Designing a minibinder against an ArsR family regulator

The starting design was a 90-residue, three-helix minibinder that lay with its first and third helices against a largely helical surface of the target, an ArsR family transcriptional regulator from Pseudomonadota.

Target sequence: MMDMLSEEAVRMKERVEEASAFLKSLANPDRLLVACALVDGERSVRELEDLLGIRQPGLSQQLGALREAGLVVARKAGKQVFYRLADPRVETFITTMHALFCAPQAGRGGDGDGH

Starting design: NNSSEEDLEKLLEIINLMIEILEKLRKAFDEAEKENGEITEEDKERIKKEIRKEAESAFKKIAEENPDNPKVIRAAIAGLDFVRAVLNAL

Structure prediction before any mutation:
């Protein structure tokens, strides 16, 4: 393999760095709540403010951090800006953790049978 | 909504533990490369085994500290599975 930096070693470090950066982008309570709010689909900035109670400029900072990390994308429609989850890995992670934390505690009897 | 805030705090604790373990993994690779001039297959497998064992211990401790909270236990398992998936991809 290559002498100075093995291609495999560089790839391994990049994989670890990607996983770490992904987790760090979500290691903030407001960013986690924003990501959870986007699991079911696109939302405007106004909808996010209303749902989460996060005031500006804090919400814009968290959306900016998520966009910089590549986890959300923005779409302009007139005066409104809409956000959605950009990365299938983010959708999978949030859905898994959301279901584990936010699964209905009372609903095993009825809901579990119909799947 | 104290229950929702507590659940979020536990999720963040688990995410931060996952980050801590991945930083240890990165540092172990850096140390092996510094010592040997490369990361050998033997180094890789040793480091993966050590990190896997540490992750299992750390997330088991979180589950043991929260025996009456199935949400925390399930999240700890998911966190361990995430670390395992990263290790398996190496």
């Amino acid at each position: 393999m290559m002498d100075m930096l093995s291609e495999e070693a560089v790839r391994m470090k990049e994989r670890v760095e990607e996983a770490s950066a992904f987790l760090k982008s979500l290691a903030n309570p407001d960013r986690l709540l924003v990501a959870c709010a986007l699991v079911d689909g696109e939302r405007s900035v106004r909808e996010l403010e209303d749902l989460l109670g996060i005031r500006q400029p804090g919400l814009s900072q968290q959306l900016g951090a998520l966009r910089e990390a590549g986890l959300v994308v923005a779409r302009k429609a007139g005066k409104q800006v809409f956000y959605r989850l950009a990365d299938p890995r983010v959708e999978t992670f949030i859905t898994t953790m959301h279901a584990l934390f936010c699964a209905p505690q009372a609903g095993r009897g009825g809901d579990g049978d119909g799947h | 909504n104290n229950s929702s805030e507590e659940d979020l705090e536990k999720l963040l604790e688990i995410i931060n533990l996952m980050i801590e373990i991945l930083e240890k993994l990165r540092k172990a690779f850096d140390e092996a490369e510094k010592e040997n001039g490369e990361i050998t297959e033997e180094d890789k497998e040793r480091i993966k085994k050590e990190i896997r064992k540490e992750a299992e211990s750390a997330f088991k401790k979180i589950a043991e500290e929260n025996p009456d909270n199935p949400k925390v236990i399930r999240a700890a398992i998911a966190g361990l599975d995430f670390v395992r998936a990263v290790l398996n991809a190496l």

Along binder helix 1, L8, L11, L12, I15, M18 and I19 covered a hydrophobic patch around target L23, A27, P29 and L32. Farther along, binder E23 paired with target K24, and binder D30 and E33 with target K13. Helix 3 set F82 against target A19, F22, L23 and F93. All structures were computed, and each change was judged from a model's assessment of the interface, not by experiment.

1. The first candidate, E23→Y, was predicted to diminish binding sharply. The glutamate had formed a hydrogen bond to target S20 and a salt bridge to target K24, whereas tyrosine found no stable partner. A bulky, uncharged ring probably suited this polar spot poorly.

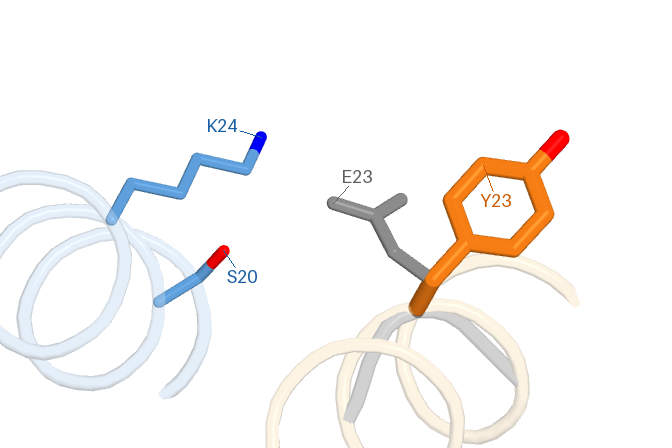
E23→Y beside target S20 and K24, with the old side chain gray, the new one orange and target residues blue. Throughout, dashed lines are the polar contacts of just the one model drawn; a bond that most other predictions lack is treated as absent in the text.

2. L11→R/L12→R/I15→V/K71→I ranked far lower than the start, and the model could not place the binder reliably. L11, L12 and I15 had converged on target L32, while K71 had hydrogen-bonded to the backbone of target F101. Charged arginines in the hydrophobic patch were a plausible cause, though no change was isolated.

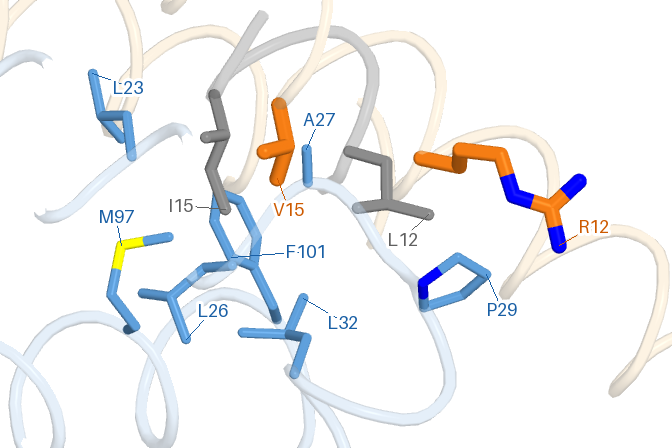
I15→V and L12→R near target L23, A27, P29 and L32.

3. R74→Q was predicted to boost binding and gave the new working design. On helix 3, arginine had rested against target L100. Glutamine made no lasting contact, and binder F82 also lost touch with target F93, so the contacts did not explain the gain.

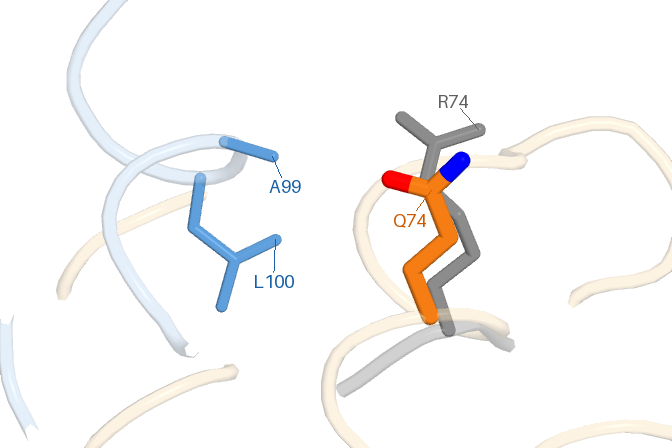
R74→Q near target A99 and L100.

4. With I15→M/E38→D/Q74→M/A78→S, predicted binding was essentially unchanged. M15 exchanged target L23 for L26 within the same patch, and D38, in a binder loop, hydrogen-bonded to target S6. M74 remained unengaged, while S78 lay against target M97 as alanine had. The added contacts brought no net advantage, and the changes were not kept.

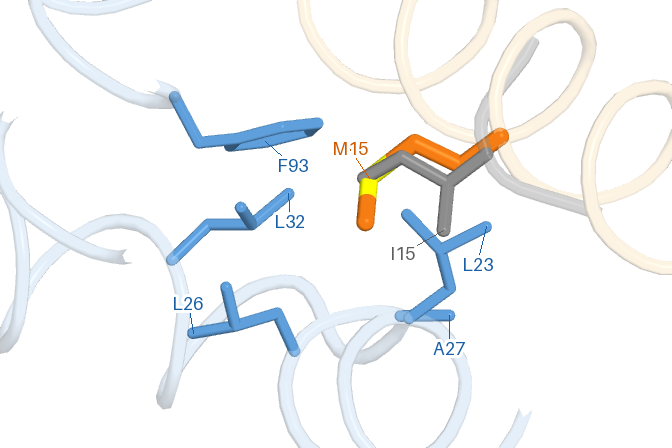
I15→M among target L23, L26, A27, L32 and F93.

5. I19→V/L22→K/E23→Q/F82→L produced a large predicted loss, with no dependable arrangement of the complex. I19 had touched target L23 and K24, and L22 had covered target A19 and S20. Adding lysine while neutralizing E23 may have made helix 1 too positive near target K24, and the smaller side chains at 19 and 82 may have loosened the packing.

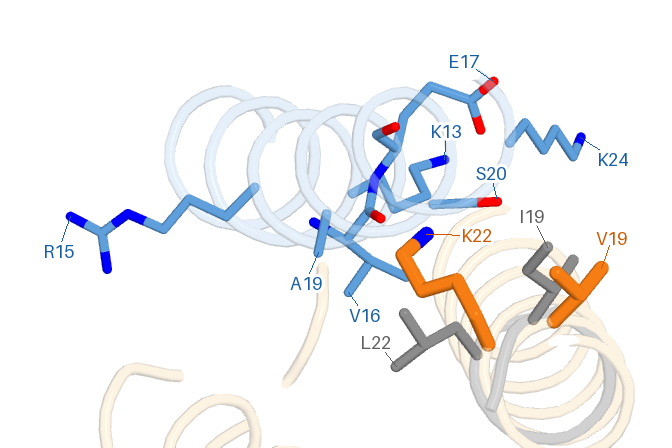
L22→K and I19→V, laid onto the earlier design's pose, near target A19, S20 and K24.

6. By the model, D30→Q/K44→W/Q74→A/A75→Y was much less likely to bind, and its position was uncertain. The changes removed the charges that had paired D30 with target K13 and K44 with target E8. Tyrosine may also have crowded target M97 and L100, which A75 had only grazed.

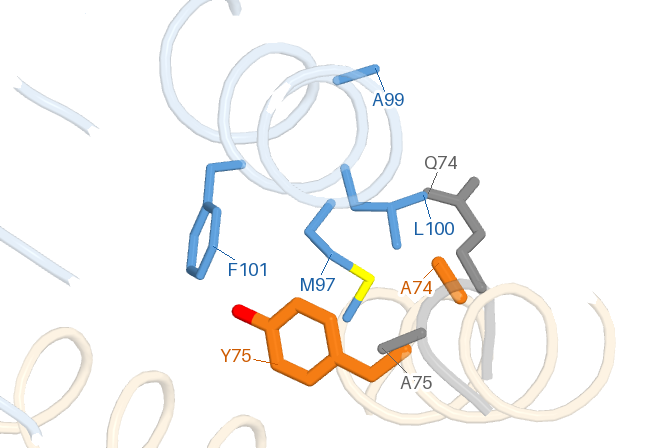
A75→Y and Q74→A near target M97, L100 and F101.

7. The candidate L8→E/I15→L/L25→Q/K71→I ranked far below the working design and had no well-defined binding mode. L8 had nestled against target P29, L32 and L33, and L25 against target V16. Polar replacements probably undermined both ends of this hydrophobic stripe, although the effect of the conservative I15→L could not be separated from theirs.

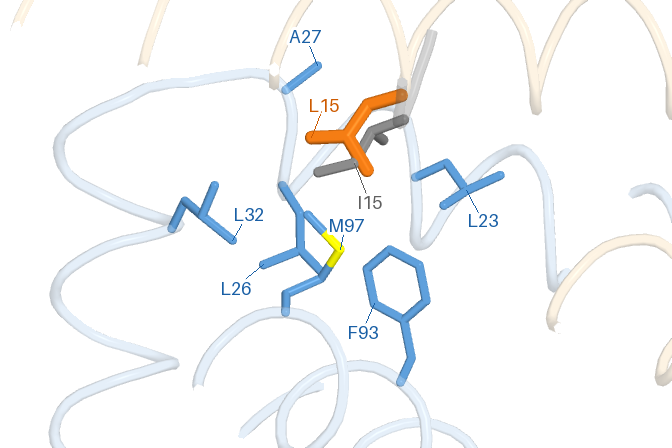
I15→L among target L23, A27, L32 and F93.

8. For L12→G/D30→E/E33→R/F82→L, the predicted loss was large and the placement unreliable. Glycine removed the side chain that had spanned target A27, N28, P29 and L32, while arginine reversed a charge facing target K13. Either could have been costly, as could replacing the aromatic ring that had met target F22.

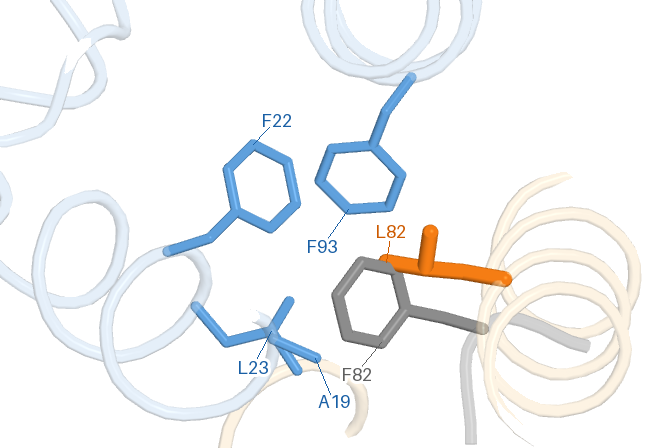
F82→L near target A19, F22, L23 and F93.

9. E23→R/A75→E/A78→P/V86→I was predicted to diminish binding greatly. R23 gave up the links to target S20 and K24, and binder F82 lost target F22. E75 reached target H98, I86 leaned on target A19 and binder R26 paired with target E17, but these did not compensate. Arginine was probably repelled by target K24, and proline, though still touching target M97, may have distorted helix 3.

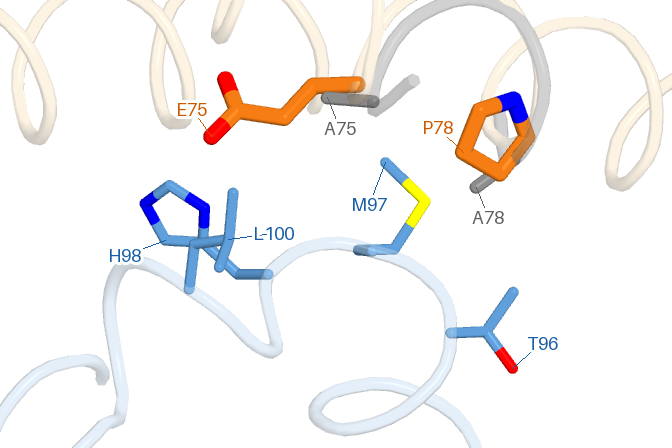
A75→E and A78→P near target T96, M97 and H98.

10. L12→F/I14→Q/I39→E/G79→S left the design far less likely to bind, by the model, with no trustworthy geometry. Phenylalanine may have been too large for the site beside target A27 and P29, and glutamate too polar to replace I39 against target A9 and M12. I14 and G79 had had little or no contact with the target, so their changes may have acted on the binder's own fold.

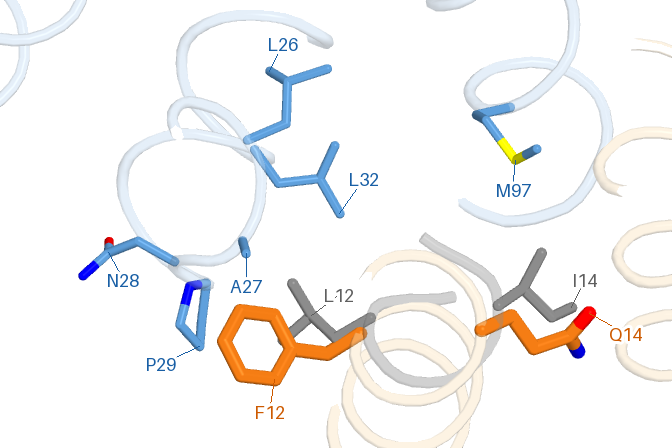
L12→F and I14→Q near target A27, N28, P29 and L32.

11. The single change D7→L ranked lower. Near the start of helix 1, aspartate had brushed target L100, whereas leucine settled against target F101. That pairing looked chemically reasonable and did not account for the loss: a new hydrophobic contact was not enough to improve the prediction.

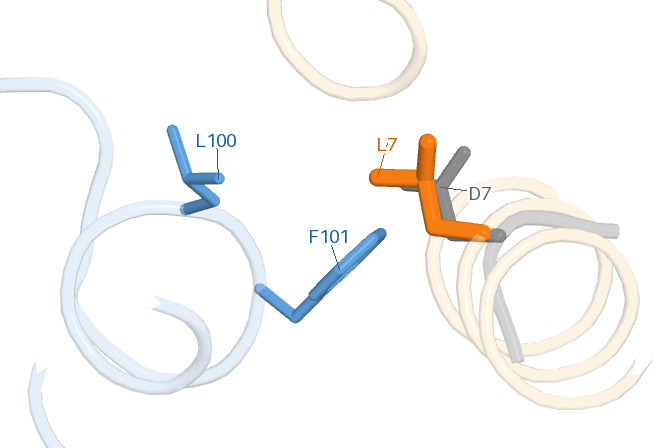
D7→L beside target L100 and F101.

12. I19→L/D30→Q/E38→F/K71→L brought a steep predicted loss and left the binder's position unresolved. D30→Q again removed a charge paired with target K13, while I19→L reshaped the side chain against target L23 and K24. The other changes put hydrophobic groups at probably exposed sites near target L5 and L100. Any of these could have contributed.

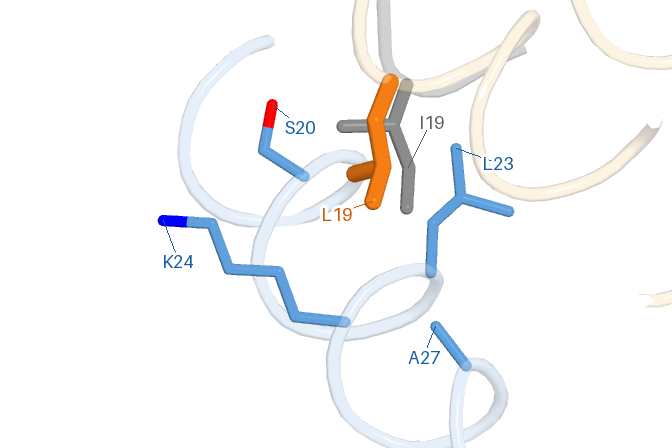
I19→L near target S20, L23, K24 and A27.

13. R26→S/F29→I/D30→E/A75→Q yielded a predicted gain and became the working design. I29 retained the phenylalanine's contacts with target M12 and K13 and added target A9, which binder E33 now reached too. Q75 lay against target M97 and hydrogen-bonded to its backbone. S26 only skimmed target V16, and E30 lost the salt bridge to target K13. A better fit at 29 or 75 may have outweighed that loss.

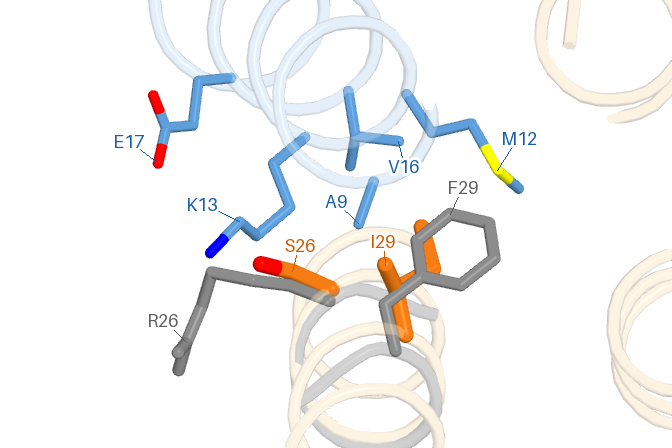
F29→I and R26→S near target A9, M12, K13 and V16.

14. L11→M/I15→V/E23→D/K44→R was less likely to bind than the new working design, by the model. M11 lost target H98, the shorter V15 no longer reached target L32, and D23 dropped the salt bridge to target K24. R44 preserved the lysine's contacts with target E8 and M12. Thinner packing in the hydrophobic patch was a possible explanation.

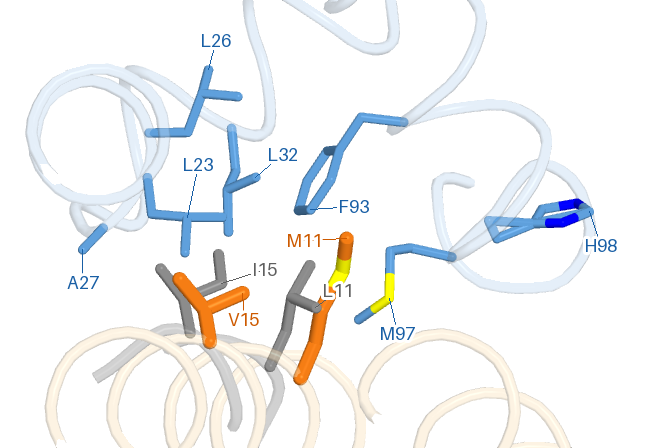
I15→V and L11→M near target L23, L32, F93 and M97.

15. D7→L/E23→D/A78→G/A89→S ranked higher, and all four changes were carried forward. L7 met target F101, G78 stayed loosely beside target T96 and M97, and S89 traded a backbone hydrogen bond to target R15 for packing against it. Elsewhere, binder M18 gained target M97 and binder Q74 gained target H98. D23 again lacked the salt bridge, which was evidently dispensable here. Since D7→L alone had ranked lower, the gain probably depended on its companions or on the altered background.

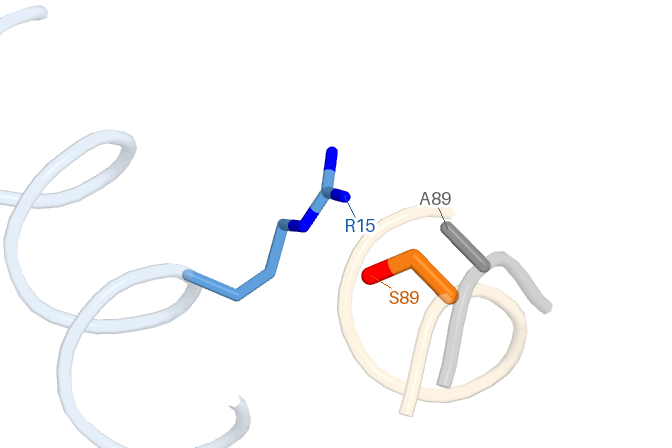
A89→S beside target R15.

16. Q75→V was predicted to diminish binding and was not kept. Glutamine had by then been in only light contact with target M97, H98 and F101. Valine sat more firmly on target M97, but binder M18 lost that residue and binder Q74 lost target H98. The branched side chain may have shifted helix 3 at its neighbors' expense.

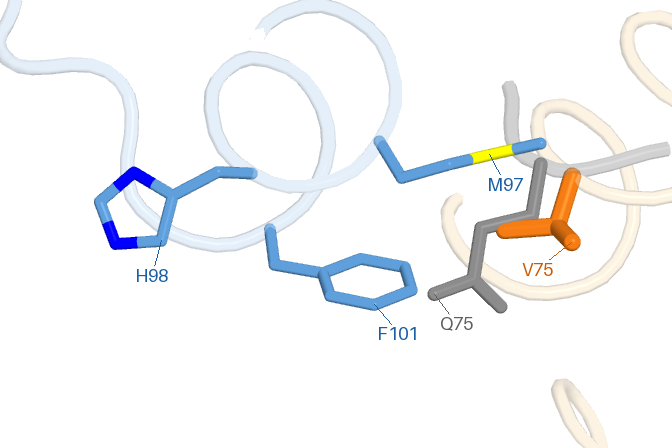
Q75→V near target M97, H98 and F101.

The best design was candidate 15, which carried D7→L/E23→D/R26→S/F29→I/D30→E/R74→Q/A75→Q/A78→G/A89→S relative to the start. It ranked far higher than the starting design, and its interface was predicted with confidence.

Final design: NNSSEELLEKLLEIINLMIEILDKLSKAIEEAEKENGEITEEDKERIKKEIRKEAESAFKKIAEENPDNPKVIQQAIGGLDFVRAVLNSL

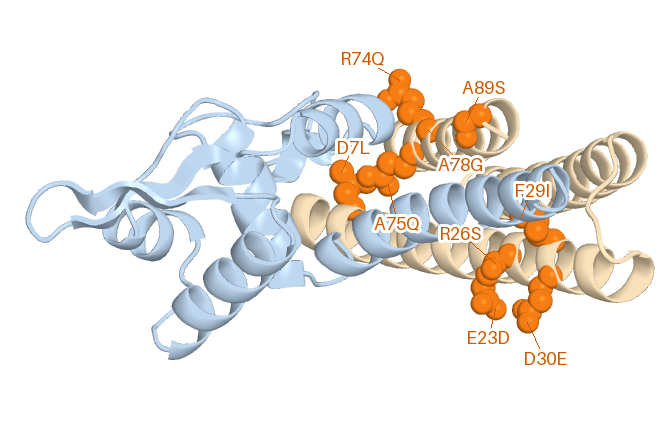
The whole final complex, with the target pale blue, the binder pale orange and side chains that differ from the start as orange spheres.

Overall, the predictions favored an unbroken hydrophobic stripe on binder helix 1. L8, L11, L12, I15, M18 and I19 covered the patch around target L23 and L32, and L22, L25 and I29 continued across target A19, V16 and M12. Binder F82 supplied an aromatic ring beside target F22 and F93, while binder I39 and L90 added nonpolar packing near target A9 and M12. Complementary charges bordered this surface, with binder E33 facing target K13 and binder K44 facing target E8. Single changes supported glutamine over arginine at binder position 74 and over valine at 75, and an acidic residue over tyrosine at 23.

The predictions disfavored combinations that put charged or polar groups into the stripe, greatly altered the size of binder L12, set positive charge opposite target K13 or K24, or placed proline in helix 3. Because those changes came in groups, they marked patterns to avoid more firmly than they condemned any one residue.